Client: The site mixes exposed hydrophobic side chains with charged groups and loop backbone. How can a binder bury the greasy parts without stranding the polar ones? The target is Immunity protein 50 from Hymenobacter, possibly one domain of it.

Target: MNNLPDFIAIYGDLHDALVEQVRTMYAPEGLTLQVTVQCMKQIDEGEWVFLDMTFEHVQEFRLPLDTRTQVIFELTAVVWGDKFVFDFLPRYIPPQGIDEHRESYFYLVCSAFDVRERSMTSI

Starting 80-residue minibinder: MSIYLVIFAARSREDAEELAREVLGPGAKPVAVSEDPYGYVYAHYLVEASEEEAKAIWERILSALKRRGRGSSIWLEKIQ

This is the structural model for those sequences.
């Protein structure tokens, strides 16, 4: 899935989700970030899943010092020009504009993204 | 036998430790407790367990999350 409205409709703001892993991968074509979270789906409350999110052509980011086991209070995901802003740990709630996103503890700006759902029953 | 890190996150220390007793048993004690800027409290546990015991812990985690819904998060990781 790579559609922002569909992502928001199914997963919402990831309230109470847990960041499991963040990986950075560098290639000649650009920087890729992968973020795995454990979350309860908004569309089907009570169903807990892993989300493997891949962000392509990342131009800006800040990672918190320790990304393991960080709980997400409220994710904001918006279109900004021809890019996307994903703000996992906002300093301002809600953040207003790119300058407030840039102050967040965990945010990124990318050109594309893909989200894949994975069952938590197989660990 | 391996060592597992289990972290219980909740809105209060009392809630996190209650969840830990439900999943790990009444004698469980945290090795550390931490907080984040949003008010989440994280109770950290080290558990020595076999692979089978760890699978049982994971099943109890899934059951607890399903029953409680929002407001709690639980992490399980093999570290040794």
């Amino acid at each position: 899935m790579n559609n922002l409205p569909d992502f928001i409709a199914i997963y919402g703001d990831l309230h109470d989700a847990l960041v499991e892993q963040v990986r950075t991968m560098y290639a000649p074509e650009g920087l890729t970030l992968q973020v795995t979270v454990q979350c309860m789906k908004q569309i089907d409350e009570g169903e807990w899943v892993f989300l493997d999110m891949t962000f392509e052509h990342v131009q800006e980011f800040r990672l918190p010092l320790d990304t393991r086991t960080q709980v997400i209070f409220e994710l904001t995901a918006v279109v900004w020009g021809d890019k996307f802003v994903f703000d996992f740990l906002p300093r301002y709630i809600p953040p207003q504009g790119i300058d407030e996103h840039r102050e967040s503890y965990f945010y990124l700006v990318c050109s594309a993204f893909d989200v894949r759902e994975r069952s938590m029953t197989s660990i | 036998m391996s060592i597992y890190l289990v972290i219980f996150a909740a809105r209060s220390r009392e809630d996190a430790e209650e969840l830990a007793r439900e999943v790990l048993g009444p004698g469980a004690k945290p090795v550390a407790v931490s907080e984040d800027p949003y008010g989440y409290v994280y109770a950290h546990y080290l558990v020595e367990a076999s692979e089978e015991e760890a699978k049982a812990i994971w099943e109890r985690i899934l059951s607890a999350l399903k029953r409680r819904g929002r407001g709690s998060s639980i992490w399980l990781e093999k570290i040794q």

Consultant: Every structure and binding effect discussed here is calculated, with nothing measured. Each round edits the current lead, initially the starting binder.

Client: What does R70K do?

Consultant: Arg70 sits in a binder loop, with no dependable contacts because the starting design has no reliable placement on the target. The edit is predicted to be neutral. Lysine keeps the charge, docking stays uncertain, and the lead is unchanged.

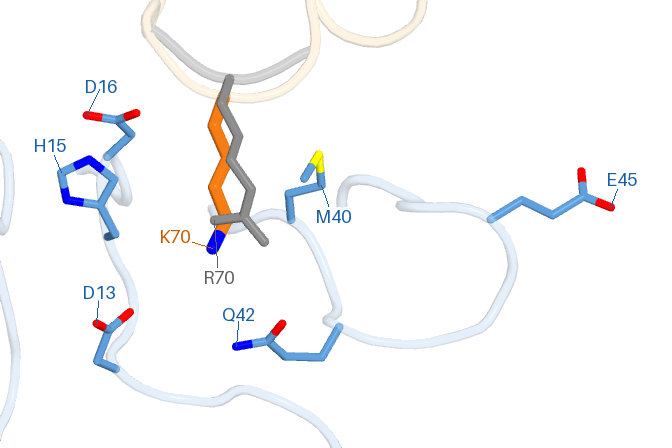
R70K near target His15, Asp16 and Met40, with the old side chain gray, the new orange and target residues blue. Dashes in these pictures mark polar contacts in a single prediction; the text follows the consensus of the predictions, so the two can differ.

Client: And G71H with S73Y?

Consultant: Both are in that loop, without established partners. The pair underperforms in silico and is dropped. With no trustworthy pose, neither larger side chain can be singled out.

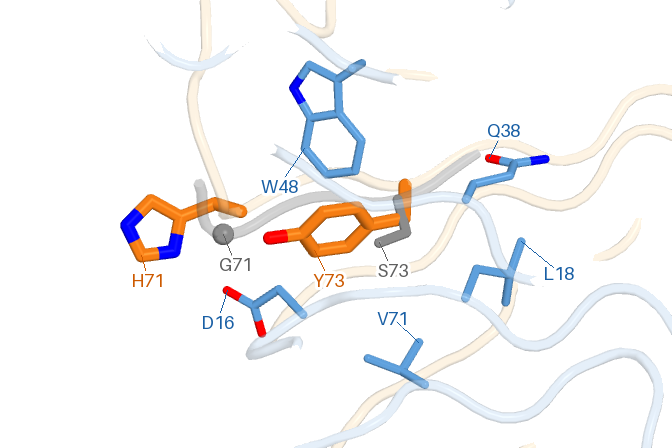
G71H and S73Y near target Asp16, Leu18 and Trp48.

Client: What about Y42S with L62M?

Consultant: Tyr42 is in the binder's third strand and Leu62 in its second helix, their contacts unknown. Predicted affinity decreases, so both stay. The placement remains too uncertain to explain why.

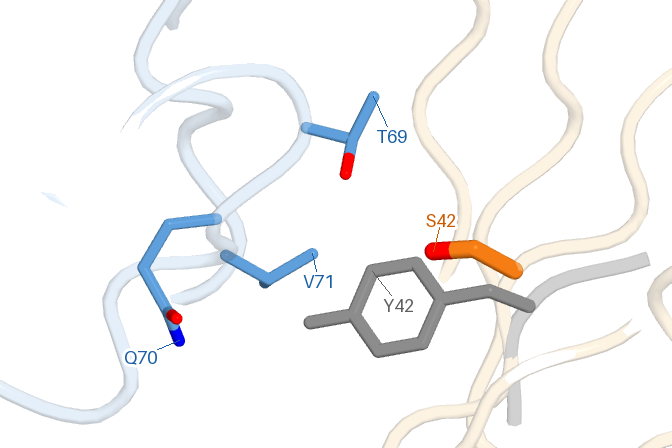
Y42S near target Thr69, Gln70 and Val71.

Client: I7V with L62R?

Consultant: Ile7, in the first strand, likewise lacks known partners. Predicted affinity is essentially unchanged, no convincing pose emerges, and neither edit is kept.

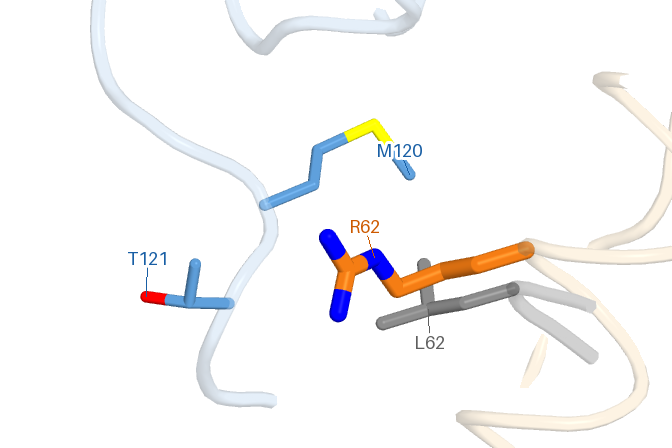
L62R near target Met120 and Thr121.

Client: G71R alone?

Consultant: The loop glycine has no assignable contact. By the model, this variant is about as likely to bind. Added charge leaves docking unresolved, and glycine stays.

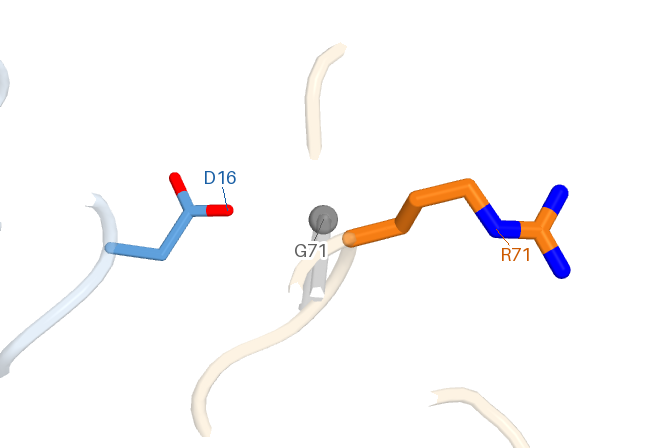
G71R near target Asp16.

Client: How about W75L?

Consultant: Trp75 lies in the fourth strand, with no settled partner. The edit is predicted to improve binding and enters the current lead. A credible pose appears, with Leu75 against target Leu18 and Glu20. Perhaps the smaller hydrophobe lets the surfaces meet where tryptophan is too bulky.

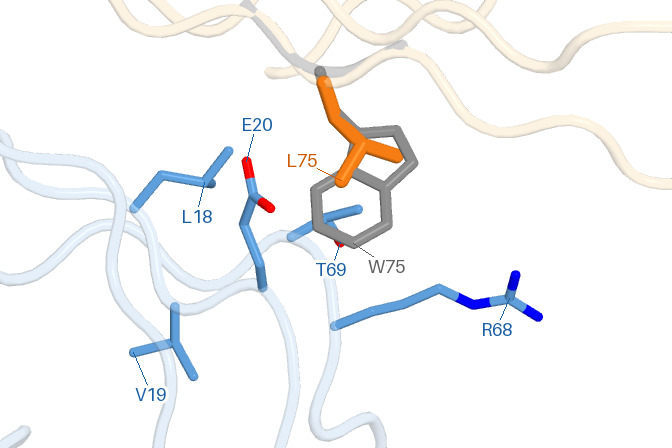
W75L near target Leu18, Glu20 and Thr69.

Client: R11G with L65S?

Consultant: Loop residue Arg11 hydrogen-bonds to target His15 and forms a salt bridge with Asp16. Leu65, in the second helix, rests on target Trp48 and makes a backbone hydrogen bond to it. The pair is predicted to be deleterious and is discarded. The pose becomes unreliable, possibly through lost charge pairing, lost packing or both.

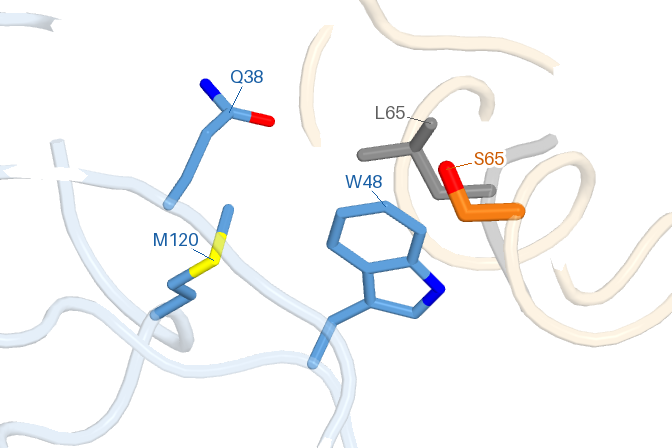
L65S near target Gln38, Trp48 and Met120.

Client: What happens with Y38K?

Consultant: From a binder loop, Tyr38 nestles against target Phe73, Leu89, Ile93 and Tyr105, and hydrogen-bonds to the backbone of Leu89 and Pro90. The variant is less likely to bind, by the model, so tyrosine stays. Docking turns uncertain, probably because flexible, charged lysine cannot replace a ring in this hydrophobic patch.

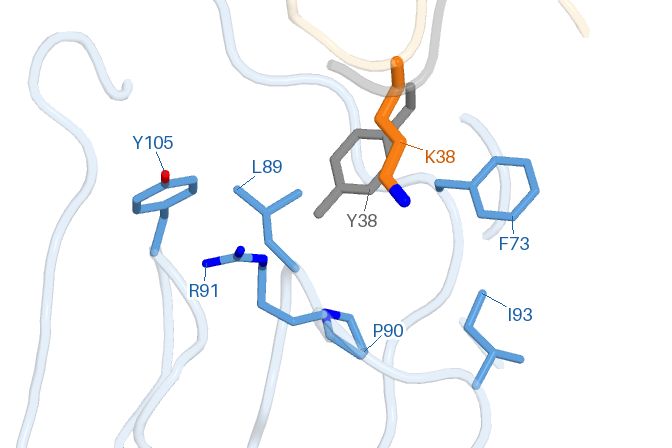
Y38K near target Phe73, Leu89, Ile93 and Tyr105.

Client: And L65K?

Consultant: Leu65 still has its packing and backbone bond with target Trp48. Predicted affinity increases greatly, making this the current lead. Lys65 lies against target Trp48 and Met120 and hydrogen-bonds to Gln38; its carbon chain plausibly supplies packing while its amine reaches a polar partner. Binder Gly69 gains a backbone bond to target Trp48, and binder Arg70 settles against target His15 while losing its bond to Met40's backbone. Binder Arg11 loses both its contacts, so they appear dispensable.

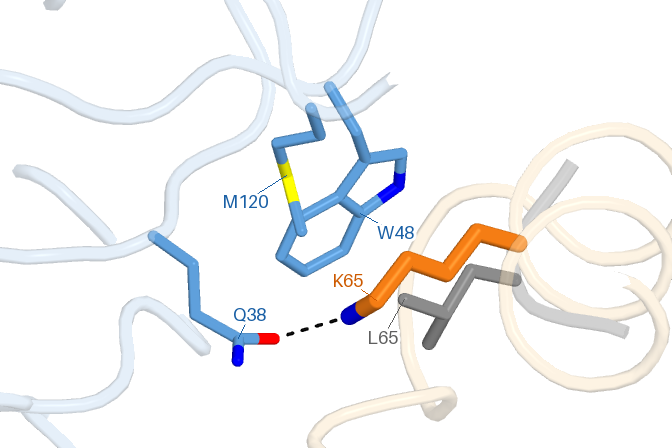
L65K near target Gln38, Trp48 and Met120.

Client: Y42R?

Consultant: Tyr42 covers target Val71 and hydrogen-bonds to its backbone. Arginine underperforms in silico and is not kept. It forms a salt bridge with target Asp66 and bonds to Thr69, while binder Asp36 gains a bond to target Gln70. But the Val71 contacts disappear and binder Leu75 leaves target Thr69. The new polar links apparently fail to compensate.

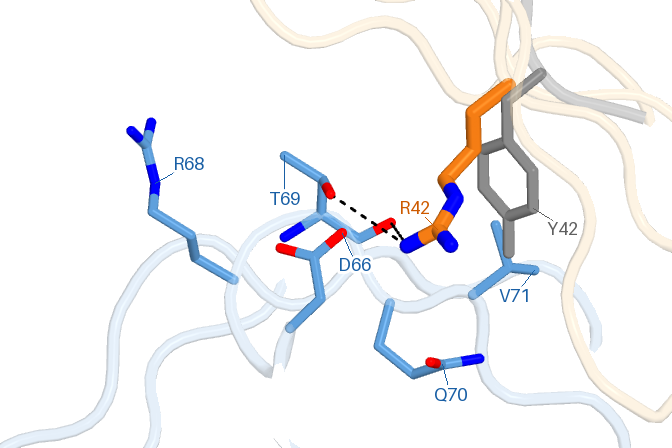
Y42R near target Asp66, Thr69 and Val71.

Client: What about E77F?

Consultant: Glu77, in the fourth strand, forms a salt bridge with target Arg68. The edit is predicted to impair binding and is dropped. Phenylalanine leans on Arg68, and the bond from binder Asp36 to target Gln70 appears again, but neither seems to replace the charge pair.

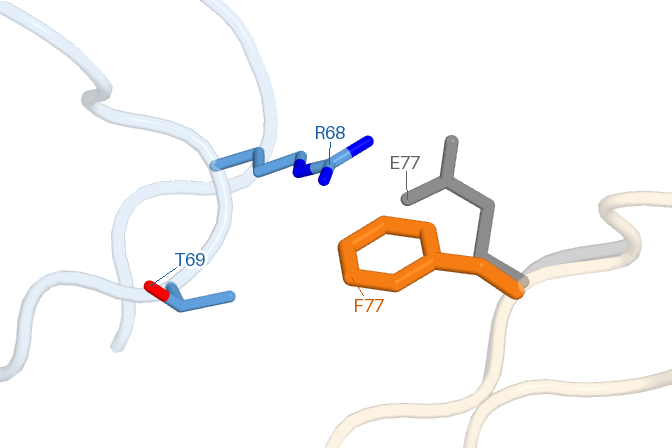
E77F near target Arg68 and Thr69.

Client: H44Y with S72T?

Consultant: His44, in the third strand, makes no consistent target contact, and loop residue Ser72 only grazes target Gln38 and Trp48. The pair outperforms in silico and joins the current lead. Contacts stay much the same and offer no explanation; neither edit can be credited alone.

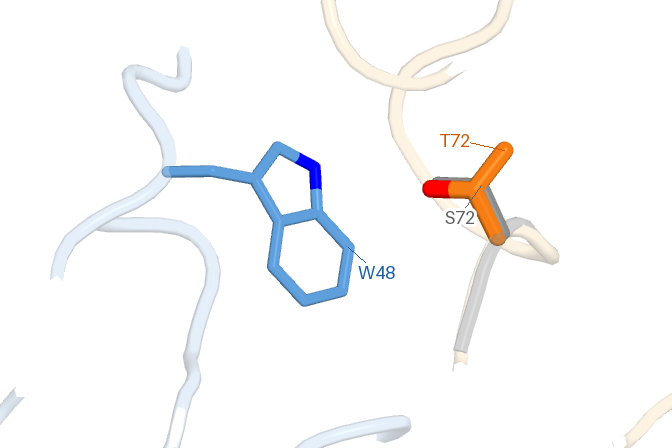
S72T near target Trp48.

Client: K65F?

Consultant: Lys65 bonds to target Gln38 and lies against Trp48 and Met120. Predicted affinity decreases sharply, so lysine stays. Phenylalanine keeps that packing but cannot bond to Gln38, and binder Gly69, Arg70 and Leu75 each lose a contact. Since leucine also trails lysine, hydrophobicity alone seems insufficient here.

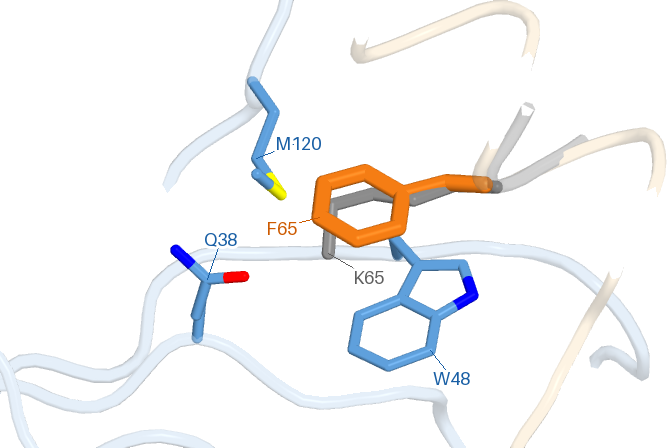
K65F near target Gln38, Trp48 and Met120.

Client: How does S73A fare?

Consultant: Ser73 hydrogen-bonds to the backbone of target Asp16. The edit is predicted to be deleterious and is set aside. Alanine merely brushes target Asp16, Leu18, Gln38 and Val71. Binder Arg70 gains contact with target Asp16, but the missing hydroxyl probably matters more.

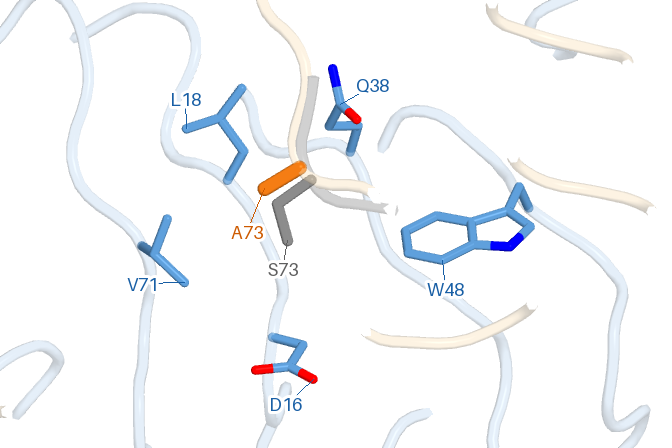
S73A near target Asp16, Leu18, Gln38 and Val71.

Client: And E77D?

Consultant: Glu77 pairs with target Arg68. The change is predicted to be neutral, and the lead retains glutamate. Aspartate preserves the salt bridge, suggesting that charge counts for more than length.

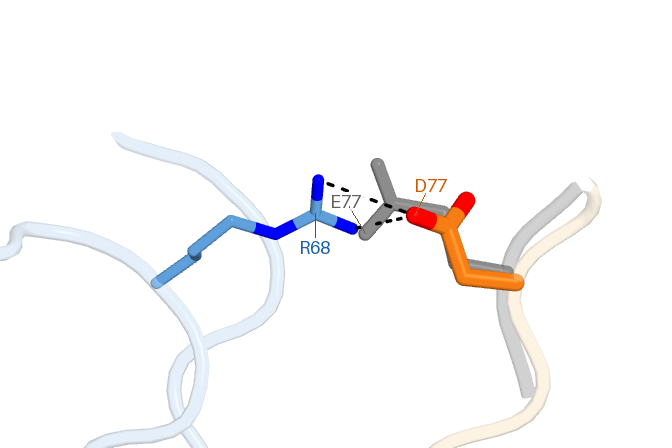
E77D near target Arg68.

Client: Y42E?

Consultant: Tyr42 holds target Val71 through packing and a backbone bond. By the model, this variant is far less likely to bind, and it is discarded. Glutamate touches only target Thr69, while binder Tyr38 loses target Tyr105 and binder Leu75 loses target Thr69. Both charged replacements abandon Val71, which suggests the ring suits this spot.

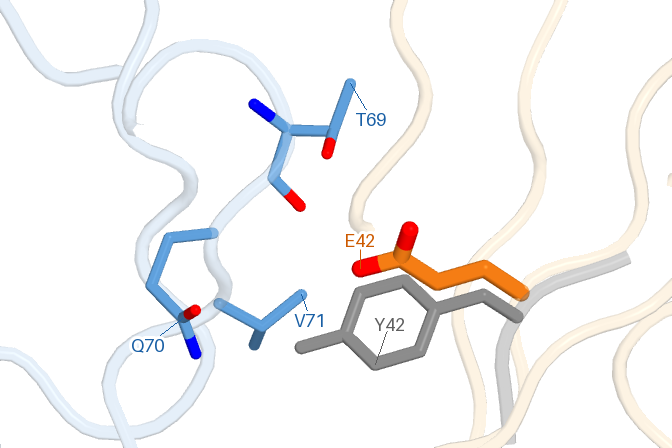
Y42E near target Thr69, Gln70 and Val71.

Client: What does S34T do?

Consultant: Ser34, in the second strand, has no lasting target contact. The edit is predicted to be beneficial and enters the current lead. Threonine has none either. It generally favors strands and might steady the fold, but the contacts cannot confirm that.

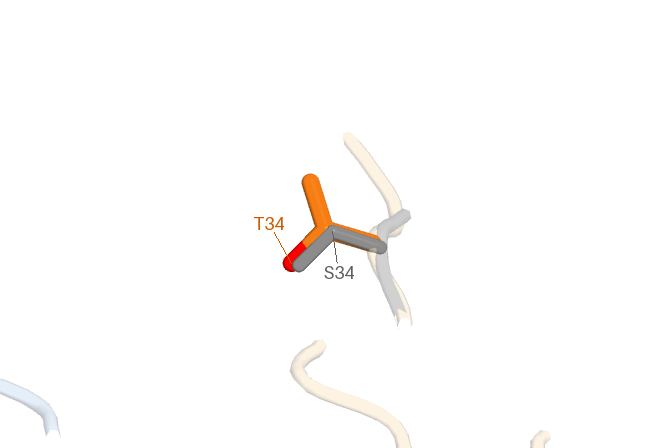
S34T, with no target residue close enough to draw.

Client: And Y40I?

Consultant: Tyr40, in the third strand, sits against target Val71 and Phe73 and hydrogen-bonds to Asp16 and the backbone of Ile72. The edit is predicted to impair binding severely, so tyrosine stays. Isoleucine retains only the Val71 contact, and binder Tyr38 loses target Tyr105, although binder Asp36 bonds to target Gln70. Both ring and hydroxyl probably contribute.

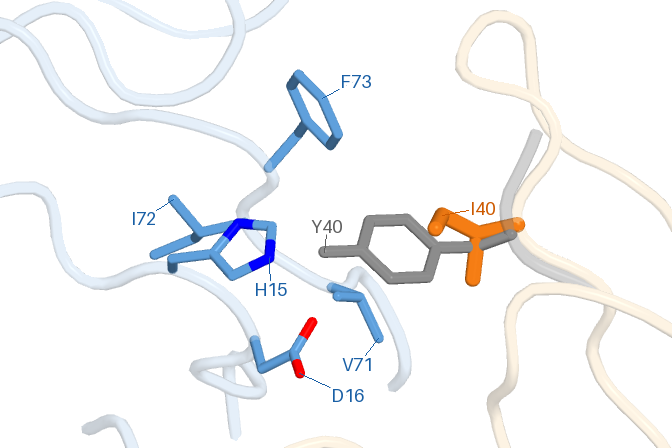
Y40I near target Asp16, Val71, Ile72 and Phe73.

Client: Which design is best overall?

Consultant: The one carrying W75L, L65K, H44Y, S72T and S34T. It far outperforms the start in silico, with a confidently modelled interface.

Final sequence: MSIYLVIFAARSREDAEELAREVLGPGAKPVAVTEDPYGYVYAYYLVEASEEEAKAIWERILSAKKRRGRGTSILLEKIQ

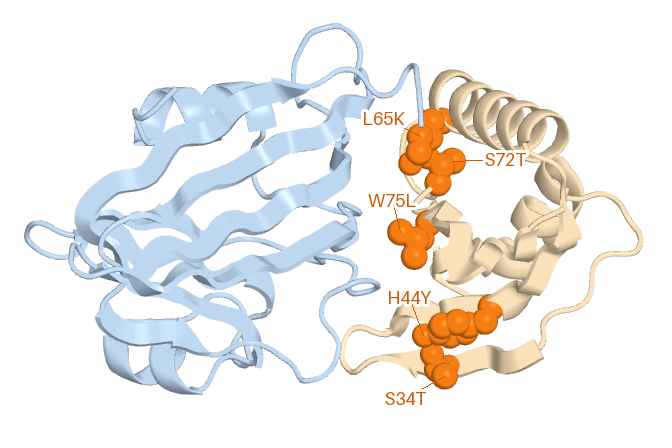
The final complex, with the target pale blue, the binder pale orange and side chains that differ from the start as orange spheres.

Client: So what does this target want?

Consultant: The predictions favor side chains that both pack and hydrogen-bond. Binder Tyr38 serves the patch around target Phe73 and Leu89, while binder Tyr40 and Tyr42 cover target Val71 and bond to nearby backbone. Binder Lys65 spans target Trp48, Met120 and Gln38.

They also favor leucine at binder position 75 against target Leu18, a small hydroxyl at 73 for target Asp16's backbone, and either acid at 77 for target Arg68. Binder Trp58 and Leu62 pack around target Met120, and binder residues 69 to 71 and 74 add backbone bonds, though these contributions are not isolated.

They disfavor charge at binder positions 38 and 42, isoleucine at 40, purely hydrophobic residues at 65, tryptophan at 75, and removing the hydroxyl at 73 or the acid at 77.